The target is subunit S of a bacterial type I restriction-modification system, or possibly one domain of it.

Target sequence: MSRGKVAHESARARLARHLRGERALRGLSQEALADLALLHRTYVGSIERCERNVSLDNVERLARALNVDIADLLAAD

Its site combines a helical stretch from Arg17 to Arg26, which presents Gly21, Ala24 and Leu25 among charged neighbours, with an acidic stretch from Leu66 to Asp77. The binder is a nanobody, numbered sequentially along its chain rather than by an antibody scheme.

Starting binder: QLQLVESGGGLVQAGGSMRLSCAASRNVRFLIAGWHRQAPGKQRELVAKILGRSISYADSVKGRFTISRDNTKNTVYLQMNSLKVEDTAVYYCAAVERSTSELYWGQGTQVTVSS

Co-folded model of the target and the binder:
Amino acid sequence: MSRGKVAHESARARLARHLRGERALRGLSQEALADLALLHRTYVGSIERCERNVSLDNVERLARALNVDIADLLAAD
Amino acid sequence: QLQLVESGGGLVQAGGSMRLSCAASRNVRFLIAGWHRQAPGKQRELVAKILGRSISYADSVKGRFTISRDNTKNTVYLQMNSLKVEDTAVYYCAAVERSTSELYWGQGTQVTVSS
């Protein structure tokens, strides 16, 4: 196990950053990802602005919509 | 600025195998890296993605394609097996800088699968 860099990034900021990256790779708008995850059309935008306390179940919905492991959305690096 | 250079494309017979390489100008360990392809007359599609130990594939290539990386060479690979004529496309390496969400593309490499 290699020690990574120390991060003071909040959980909301970390999730926001990962969602932006995964959307960018796929060419998805915030609304398109919300639709894929069966979430309200503004939900992803509110997450990426760090305005929402996201339930674990909704993180799972997003991970499923992106076809990634839930850990990818919460990874430190 | 991140630079990506693909290599390894060409002509291959159906049922054959081919390995694509994507050399990055800096450390790929912390990037979301992927391979896209664009067939004639079709939209570009993501076929494989790698971030850390996490890997995902498009349904059309699962079980036939394998994405991997070598962090010491800053290179991402796509091993393509059991190739079909439908896999004919220009393949692009893509990477996302996680801090900025900026997307970078390689120049593309042609893969042609003949029957």
């Amino acid at each position: 196990m290699s020690r990574g860099k120390v991060a003071h990034e909040s959980a909301r900021a970390r999730l926001a950053r990962h969602l932006r990256g995964e959307r960018a790779l796929r060419g998805l708008s915030q609304e398109a990802l919300a639709d894929l995850a069966l979430l309200h059309r503004t939900y992803v935008g509110s997450i990426e602005r760090c305005e929402r306390n996201v339930s674990l179940d909704n993180v799972e919905r997003l991970a499923r919509a992106l076809n990634v492991d839930i850990a990818d959305l919460l990874a430190a690096d | 600025q991140l630079q990506l250079v693909e290599s390894g494309g060409g002509l291959v017979q159906a049922g054959g195998s081919m390995r694509l390489s994507c050399a990055a100008s800096r450390n790929v360990r912390f990037l979301i890296a992927g391979w896209h392809r664009q067939a004639p007359g079709k939209q570009r599609e993501l076929v494989a993605k790698i971030l850390g130990r996490s890997i995902s594939y498009a349904d059309s290539v699962k079980g036939r394609f394998t994405i991997s990386r070598d962090n010491t060479k800053n290179t991402v690979y796509l091993q393509m097996n059991s190739l079909k004529v439908e896999d004919t496309a220009v393949y692009y390496c893509a990477a996302v800088e996680r801090s900025t969400s900026e997307l970078y593309w390689g120049q593309g490499t042609q893969v042609t699968v003949s029957s």

Each variant is compared with the parent sequence, the best design up to that point. All structures here are computational predictions, and every outcome is calculated from the modelled interface rather than measured.

Q: In the binder's CDR3, Val96 rests on target Gly21, Ala24 and Leu25. What does Val96His do?

A: It is predicted to impair binding, and valine stays. No reliable pose emerges, but a polar ring probably suits this close, nonpolar contact poorly.

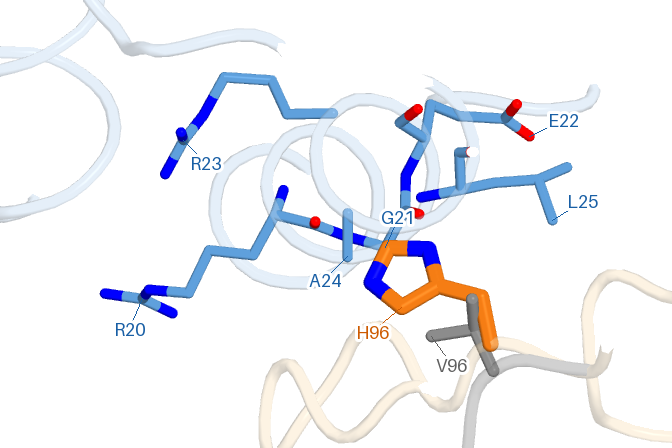
Val96His laid onto the parent's pose near target Gly21, Ala24 and Leu25, with the old side chain gray, the new one orange and target residues blue. Throughout, dashed lines are the polar contacts of just the one model drawn; the text counts only contacts that most of the models share.

Q: How does Val96Gln fare at the same patch of target Gly21, Ala24 and Leu25?

A: Computed binding goes down, and the binder's placement is uncertain. Glutamine is flexible, but like histidine it is larger and more polar than valine, which suggests a need for something compact and hydrophobic. Valine is kept.

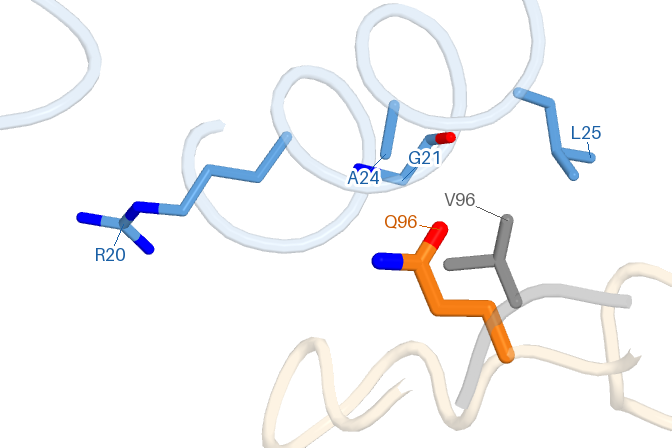
Val96Gln with target Arg20, Gly21, Ala24 and Leu25.

Q: Binder Ser56 in CDR2 hydrogen-bonds to the backbone of target Asn67, while Leu103 in CDR3 lies against target Leu25. What follows from Ser56Lys+Leu103Tyr?

A: The pair is expected to hurt and is dropped. Both replacements add bulk and could crowd the interface, but without a dependable pose or separate variants, neither can be blamed alone.

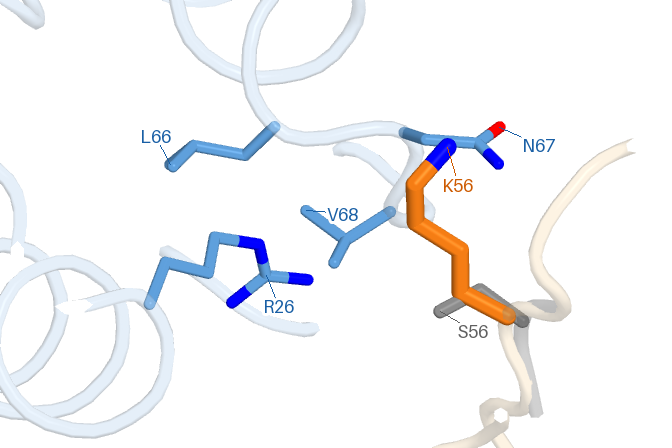
Ser56Lys laid onto the parent's pose near target Arg26, Leu66, Asn67 and Val68.

Q: Tyr57 in CDR2 hydrogen-bonds through its backbone to target Asn67. What is the effect of Tyr57Val?

A: It is predicted to be neutral, so the parent sequence stands. Valine only grazes Asn67. Since the original bond uses the main chain, the tyrosine ring probably contributes little.

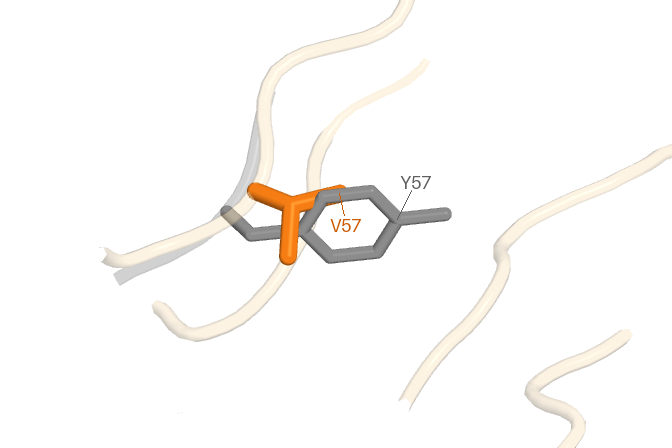
Tyr57Val, with no target residue near enough to draw.

Q: Ser101 in CDR3 sits against target Arg20. What happens with Ser101Glu?

A: This replacement is predicted to be deleterious, and serine remains. An acid beside arginine looks attractive, but no trustworthy pose supports a salt bridge. The longer side chain may not fit against the helix.

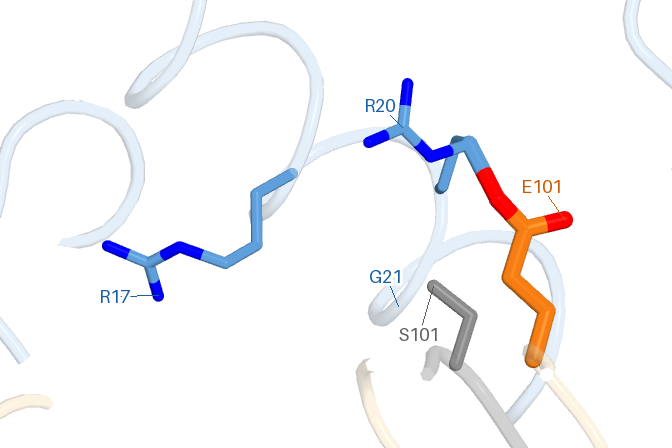
Ser101Glu with target Arg17, Arg20 and Gly21.

Q: Leu51 in CDR2 makes only glancing contact with target Glu22 and Asp72. How does Leu51Tyr compare?

A: Computed binding stays about level, and leucine is retained. Tyrosine meets target His18 and hydrogen-bonds to Asp77, while binder Ser54 settles against Asp72. The contacts do not explain why these additions bring no gain.

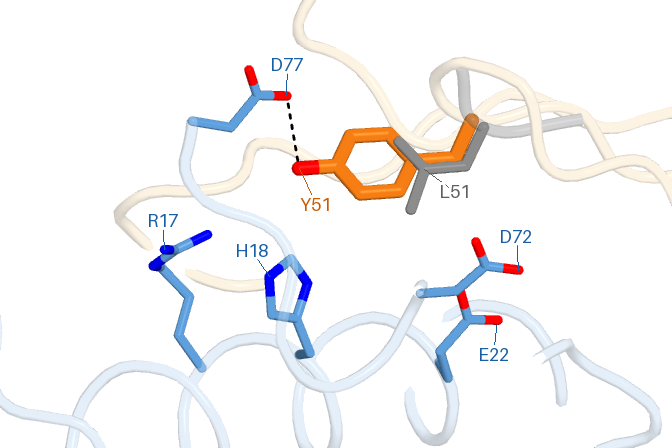
Leu51Tyr with target His18, Glu22, Asp72 and Asp77.

Q: Ser101Gly removes the CDR3 side chain beside target Arg20. What is the result?

A: It is predicted to impair binding and is set aside. The pose is unresolved, but serine may offer a useful balance, taking little room while leaving the loop less floppy than glycine does.

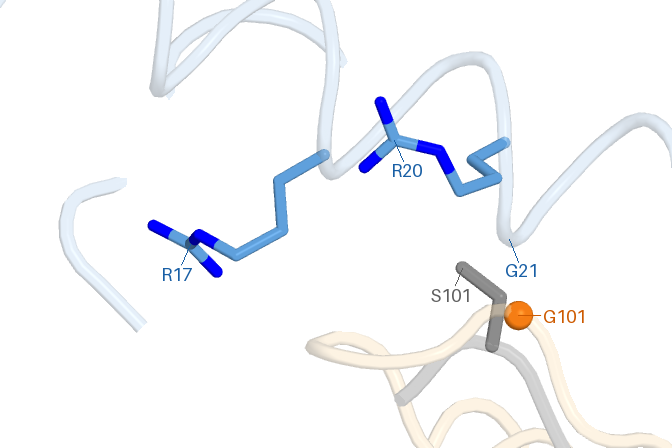
Ser101Gly with target Arg17, Arg20 and Gly21.

Q: Gly52 in CDR2 has no consistent contact with the target. What does Gly52Arg do?

A: Computed binding goes up, and Arg52 joins the parent sequence. It forms salt bridges with target Asp72 and Asp77. These suit the acidic stretch, though the gain could instead come from replacing a flexible glycine and steadying the loop.

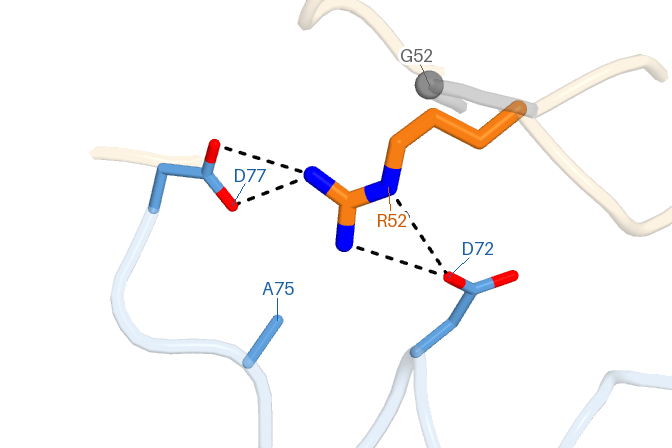
Gly52Arg with target Asp72, Ala75 and Asp77.

Q: Binder Ser56 now rests against target Asn67. How does Ser56Thr fare?

A: It is expected to hurt, so serine stays. Threonine keeps the contact and hydrogen-bonds to the Asn67 backbone, but binder Arg98 loses its bond to the backbone of target Asp77. The extra methyl group may nudge the binder at a cost elsewhere.

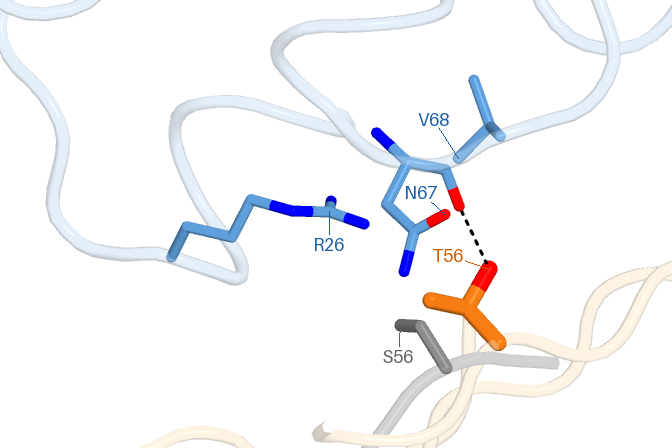
Ser56Thr with target Arg26, Asn67 and Val68.

Q: Binder Arg52 pairs with target Asp72 and Asp77. What happens when Arg52Glu reverses its charge?

A: The reversal is predicted to be neutral, and arginine is kept. Glutamate only brushes Asp72, while the backbone of binder Ser54 gains a hydrogen bond to that residue. The salt bridges therefore seem dispensable, and leaving glycine behind may matter more than charge.

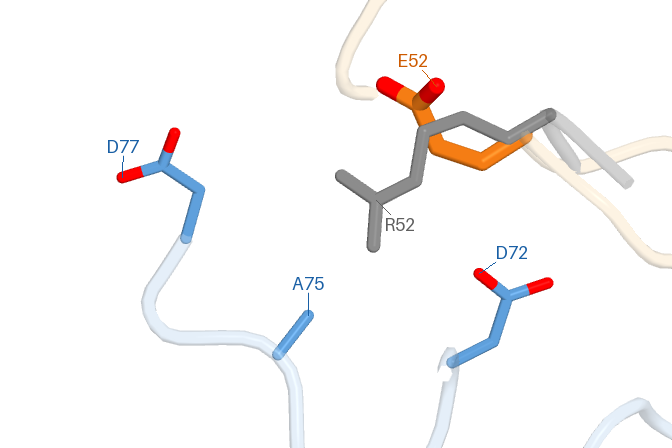
Arg52Glu with target Asp72, Ala75 and Asp77.

Q: Phe30 in CDR1 lies on target Asp77. Arg98 in CDR3 hydrogen-bonds with target Arg17, His18 and the backbones of Asp72 and Asp77. What does Phe30His+Arg98Glu do?

A: Computed binding goes down, and neither is adopted. His30 has no lasting contact. Glu98 bonds to His18 and forms a salt bridge with Arg17, but sits near the negative Asp77. Binder Leu51 and Ser101 also lose their packing. Repulsion and lost contacts may outweigh the new bridge, though the two replacements cannot be separated.

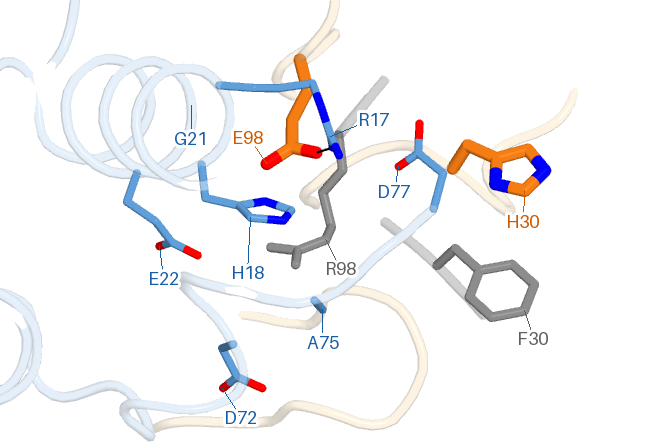
Phe30His+Arg98Glu with target Arg17, His18, Asp72 and Asp77.

Q: Ser99 in CDR3 just reaches target Arg17. What is the effect of Ser99Arg?

A: It is predicted to improve binding and is carried forward. The arginine likewise makes only faint contact with Arg17, and binder Lys49 loses its salt bridge to target Glu22. These contacts do not account for the gain.

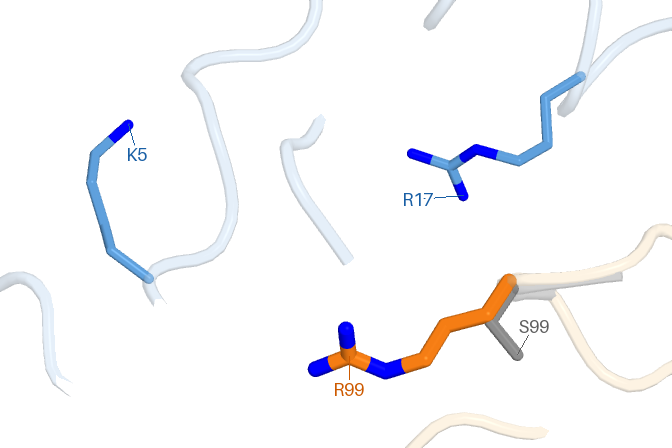
Ser99Arg with target Lys5 and Arg17.

Q: In CDR1, Phe30 now skims target Asp77, and Ile32 leans on target Glu22. What follows from Phe30Arg+Ile32Tyr?

A: The pair is predicted to be strongly deleterious and is discarded. Arg30 meets Asp77, and Tyr32 covers target His18, Gly21 and Glu22, hydrogen-bonding to His18. Binder Lys49 and Ser54 gain polar contacts, but Leu46 leaves target Leu25, Arg52 loses its bridge to Asp77, and Arg98 loses its bond to target Arg17. The larger residues may together unseat the binder.

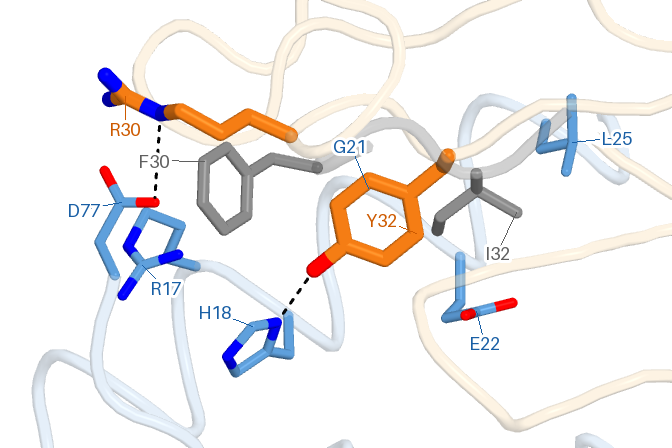
Phe30Arg+Ile32Tyr with target His18, Gly21, Glu22 and Asp77.

Q: Binder Ser101 now hydrogen-bonds to the backbone of target Arg17 as well as touching Arg20. How does Ser101Tyr compare?

A: Computed binding goes down sharply, so serine remains. Tyrosine lies across target Arg20 and Gly21 without that bond. Binder Val96 trades Gly21 for Ala24, and Leu51 and Arg52 lose contacts with target Asp72. Despite some gains elsewhere, the ring seems to disturb a fit that small, polar serine allows.

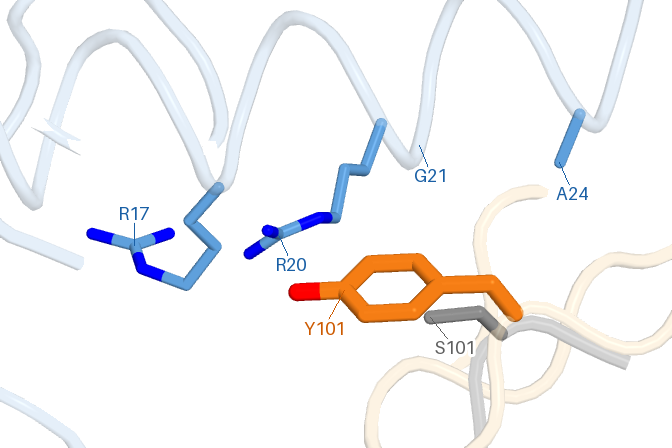
Ser101Tyr, with the old binder laid onto the new pose, near target Arg17, Arg20, Gly21 and Ala24.

Q: Binder Leu51 contacts target Asp72, and binder Val96 covers target Gly21 and Leu25. What does Leu51Val+Val96Met do?

A: It is expected to hurt greatly and is not kept. The binder cannot be placed reliably. Crowding by methionine would agree with the other replacements of Val96, but shortening Leu51 may also contribute.

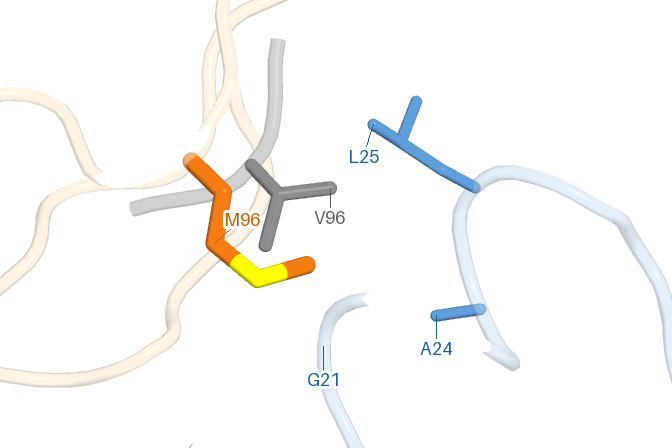
Val96Met with target Gly21, Ala24 and Leu25.

Q: Binder Phe30 is in marginal contact with target Asp77. What happens with Phe30Tyr?

A: Predicted binding is essentially unchanged, and phenylalanine stays. Tyrosine sits more fully against Asp77, but this contact is probably too peripheral for an added hydroxyl to matter.

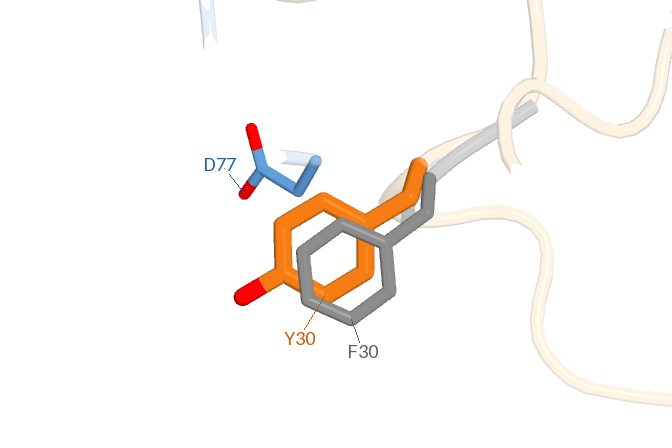
Phe30Tyr with target Asp77.

Q: In CDR2, Ser54 lightly touches target Asp69 and Asp72, as Ser56 does target Asn67. How does Ser54Leu+Ser56Tyr fare?

A: It is predicted to impair binding severely, and both serines are retained. No convincing pose results. Light contact need not mean spare room, and one or both bulky replacements may keep CDR2 from approaching the target.

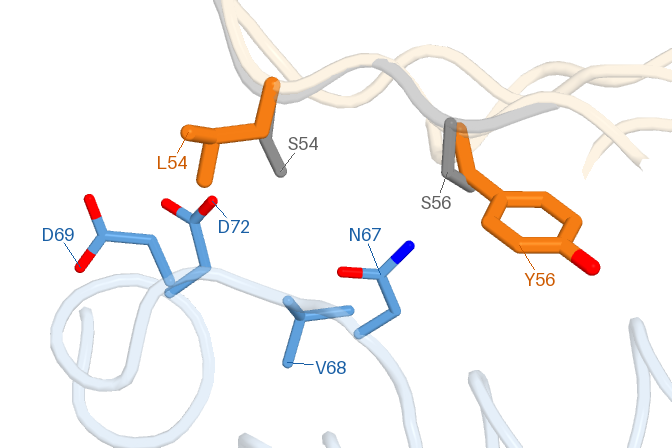
Ser54Leu+Ser56Tyr laid onto the parent's pose near target Asn67, Val68, Asp69 and Asp72.

Q: Lys49 in CDR2 lies along target Leu25, with its positive charge near that of target Arg26. What does Lys49Leu do?

A: Computed binding goes down steeply, and the parent sequence stands. Leucine contacts Leu25 and Arg26, but the binder shifts. Its Leu31, Ile32 and Leu51 find new packing, while Leu46 loses target Leu25 and Arg52 loses its salt bridges. Removing repulsion is apparently not enough; this charged neighbourhood may require a polar tip.

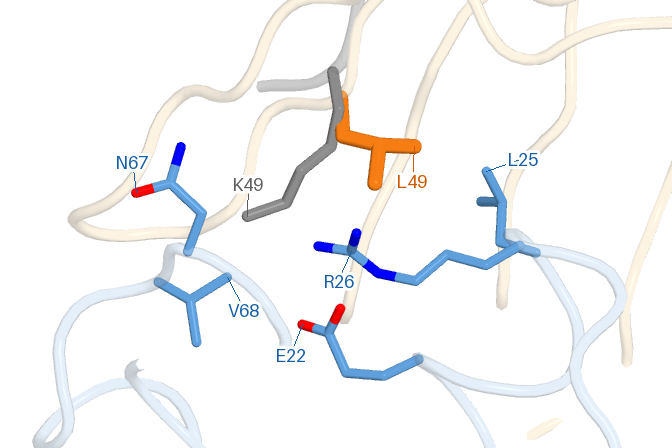
Lys49Leu with target Glu22, Leu25 and Arg26.

Q: Binder Lys49 sits by target Leu25 and Arg26, while binder Arg98 hydrogen-bonds with target Arg17, His18, Asp72 and Asp77. What follows from Lys49Gln+Arg98Leu?

A: The pair is predicted to be beneficial, and both are kept. Gln49 stays on Leu25 and hydrogen-bonds to target Glu22 and Arg26, while Leu98 rests on His18. Binder Ile32 gains target Gly21 and Leu25, Arg52 exchanges its Asp77 bridge for a bond to His18, and binder Ser101 and Leu103 give up some contact. A neutral amide can partner both an acid and a base, which may explain the gain, but neither replacement is tested alone.

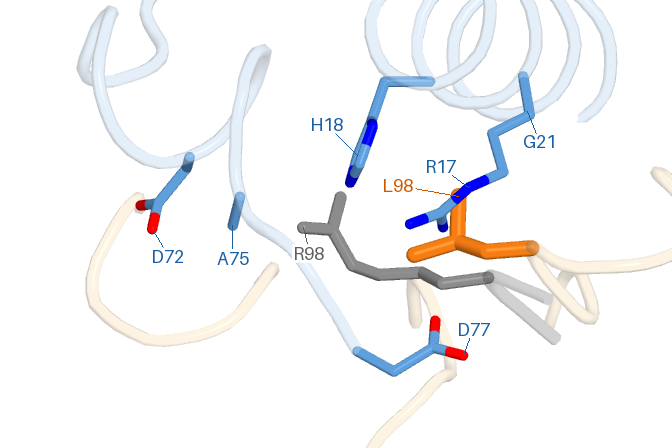
Arg98Leu with target Arg17, His18, Asp72 and Asp77.

The best design overall carries Lys49Gln+Gly52Arg+Arg98Leu+Ser99Arg. Its computed binding is far better than that of the start, and its interface is predicted with moderate confidence.

Final binder: QLQLVESGGGLVQAGGSMRLSCAASRNVRFLIAGWHRQAPGKQRELVAQILRRSISYADSVKGRFTISRDNTKNTVYLQMNSLKVEDTAVYYCAAVELRTSELYWGQGTQVTVSS

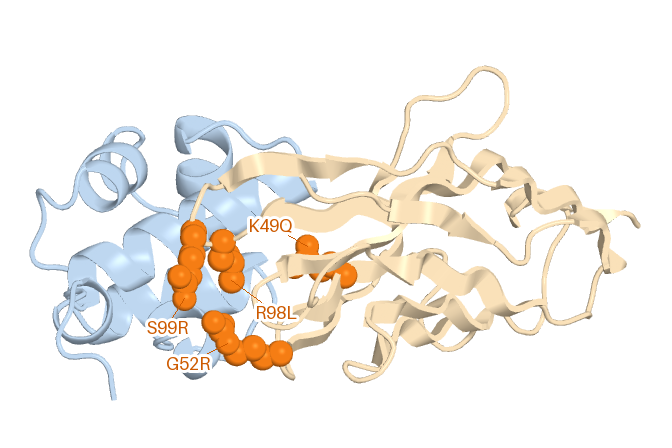
The whole final complex, with the target pale blue, the binder pale orange and side chains that differ from the start as orange spheres.

The predictions favor a binder that surrounds target Leu25 and its helix with hydrophobic Ile32, Leu46, Val96 and Leu103, while framework His36 hydrogen-bonds to the Leu25 backbone. Binder position 96 does best as compact valine. Position 49 appears to need a polar group between target Glu22 and Arg26, and glutamine there is favored in combination with Leu98 against target His18.

Along the acidic stretch, the favored design uses small serines at binder positions 54 and 56, with Arg53 paired to target Asp69 and Arg99 to target Asp77, although the latter bridge is absent when Arg99 first enters. Binder position 52 prefers a side chain to glycine, with either charge tolerated, and position 101 prefers serine to every alternative tried. The predictions argue against added bulk at binder positions 56, 96 and 101, glycine at 101, leucine at 49, and counting on a new contact without checking what the rest of the interface loses.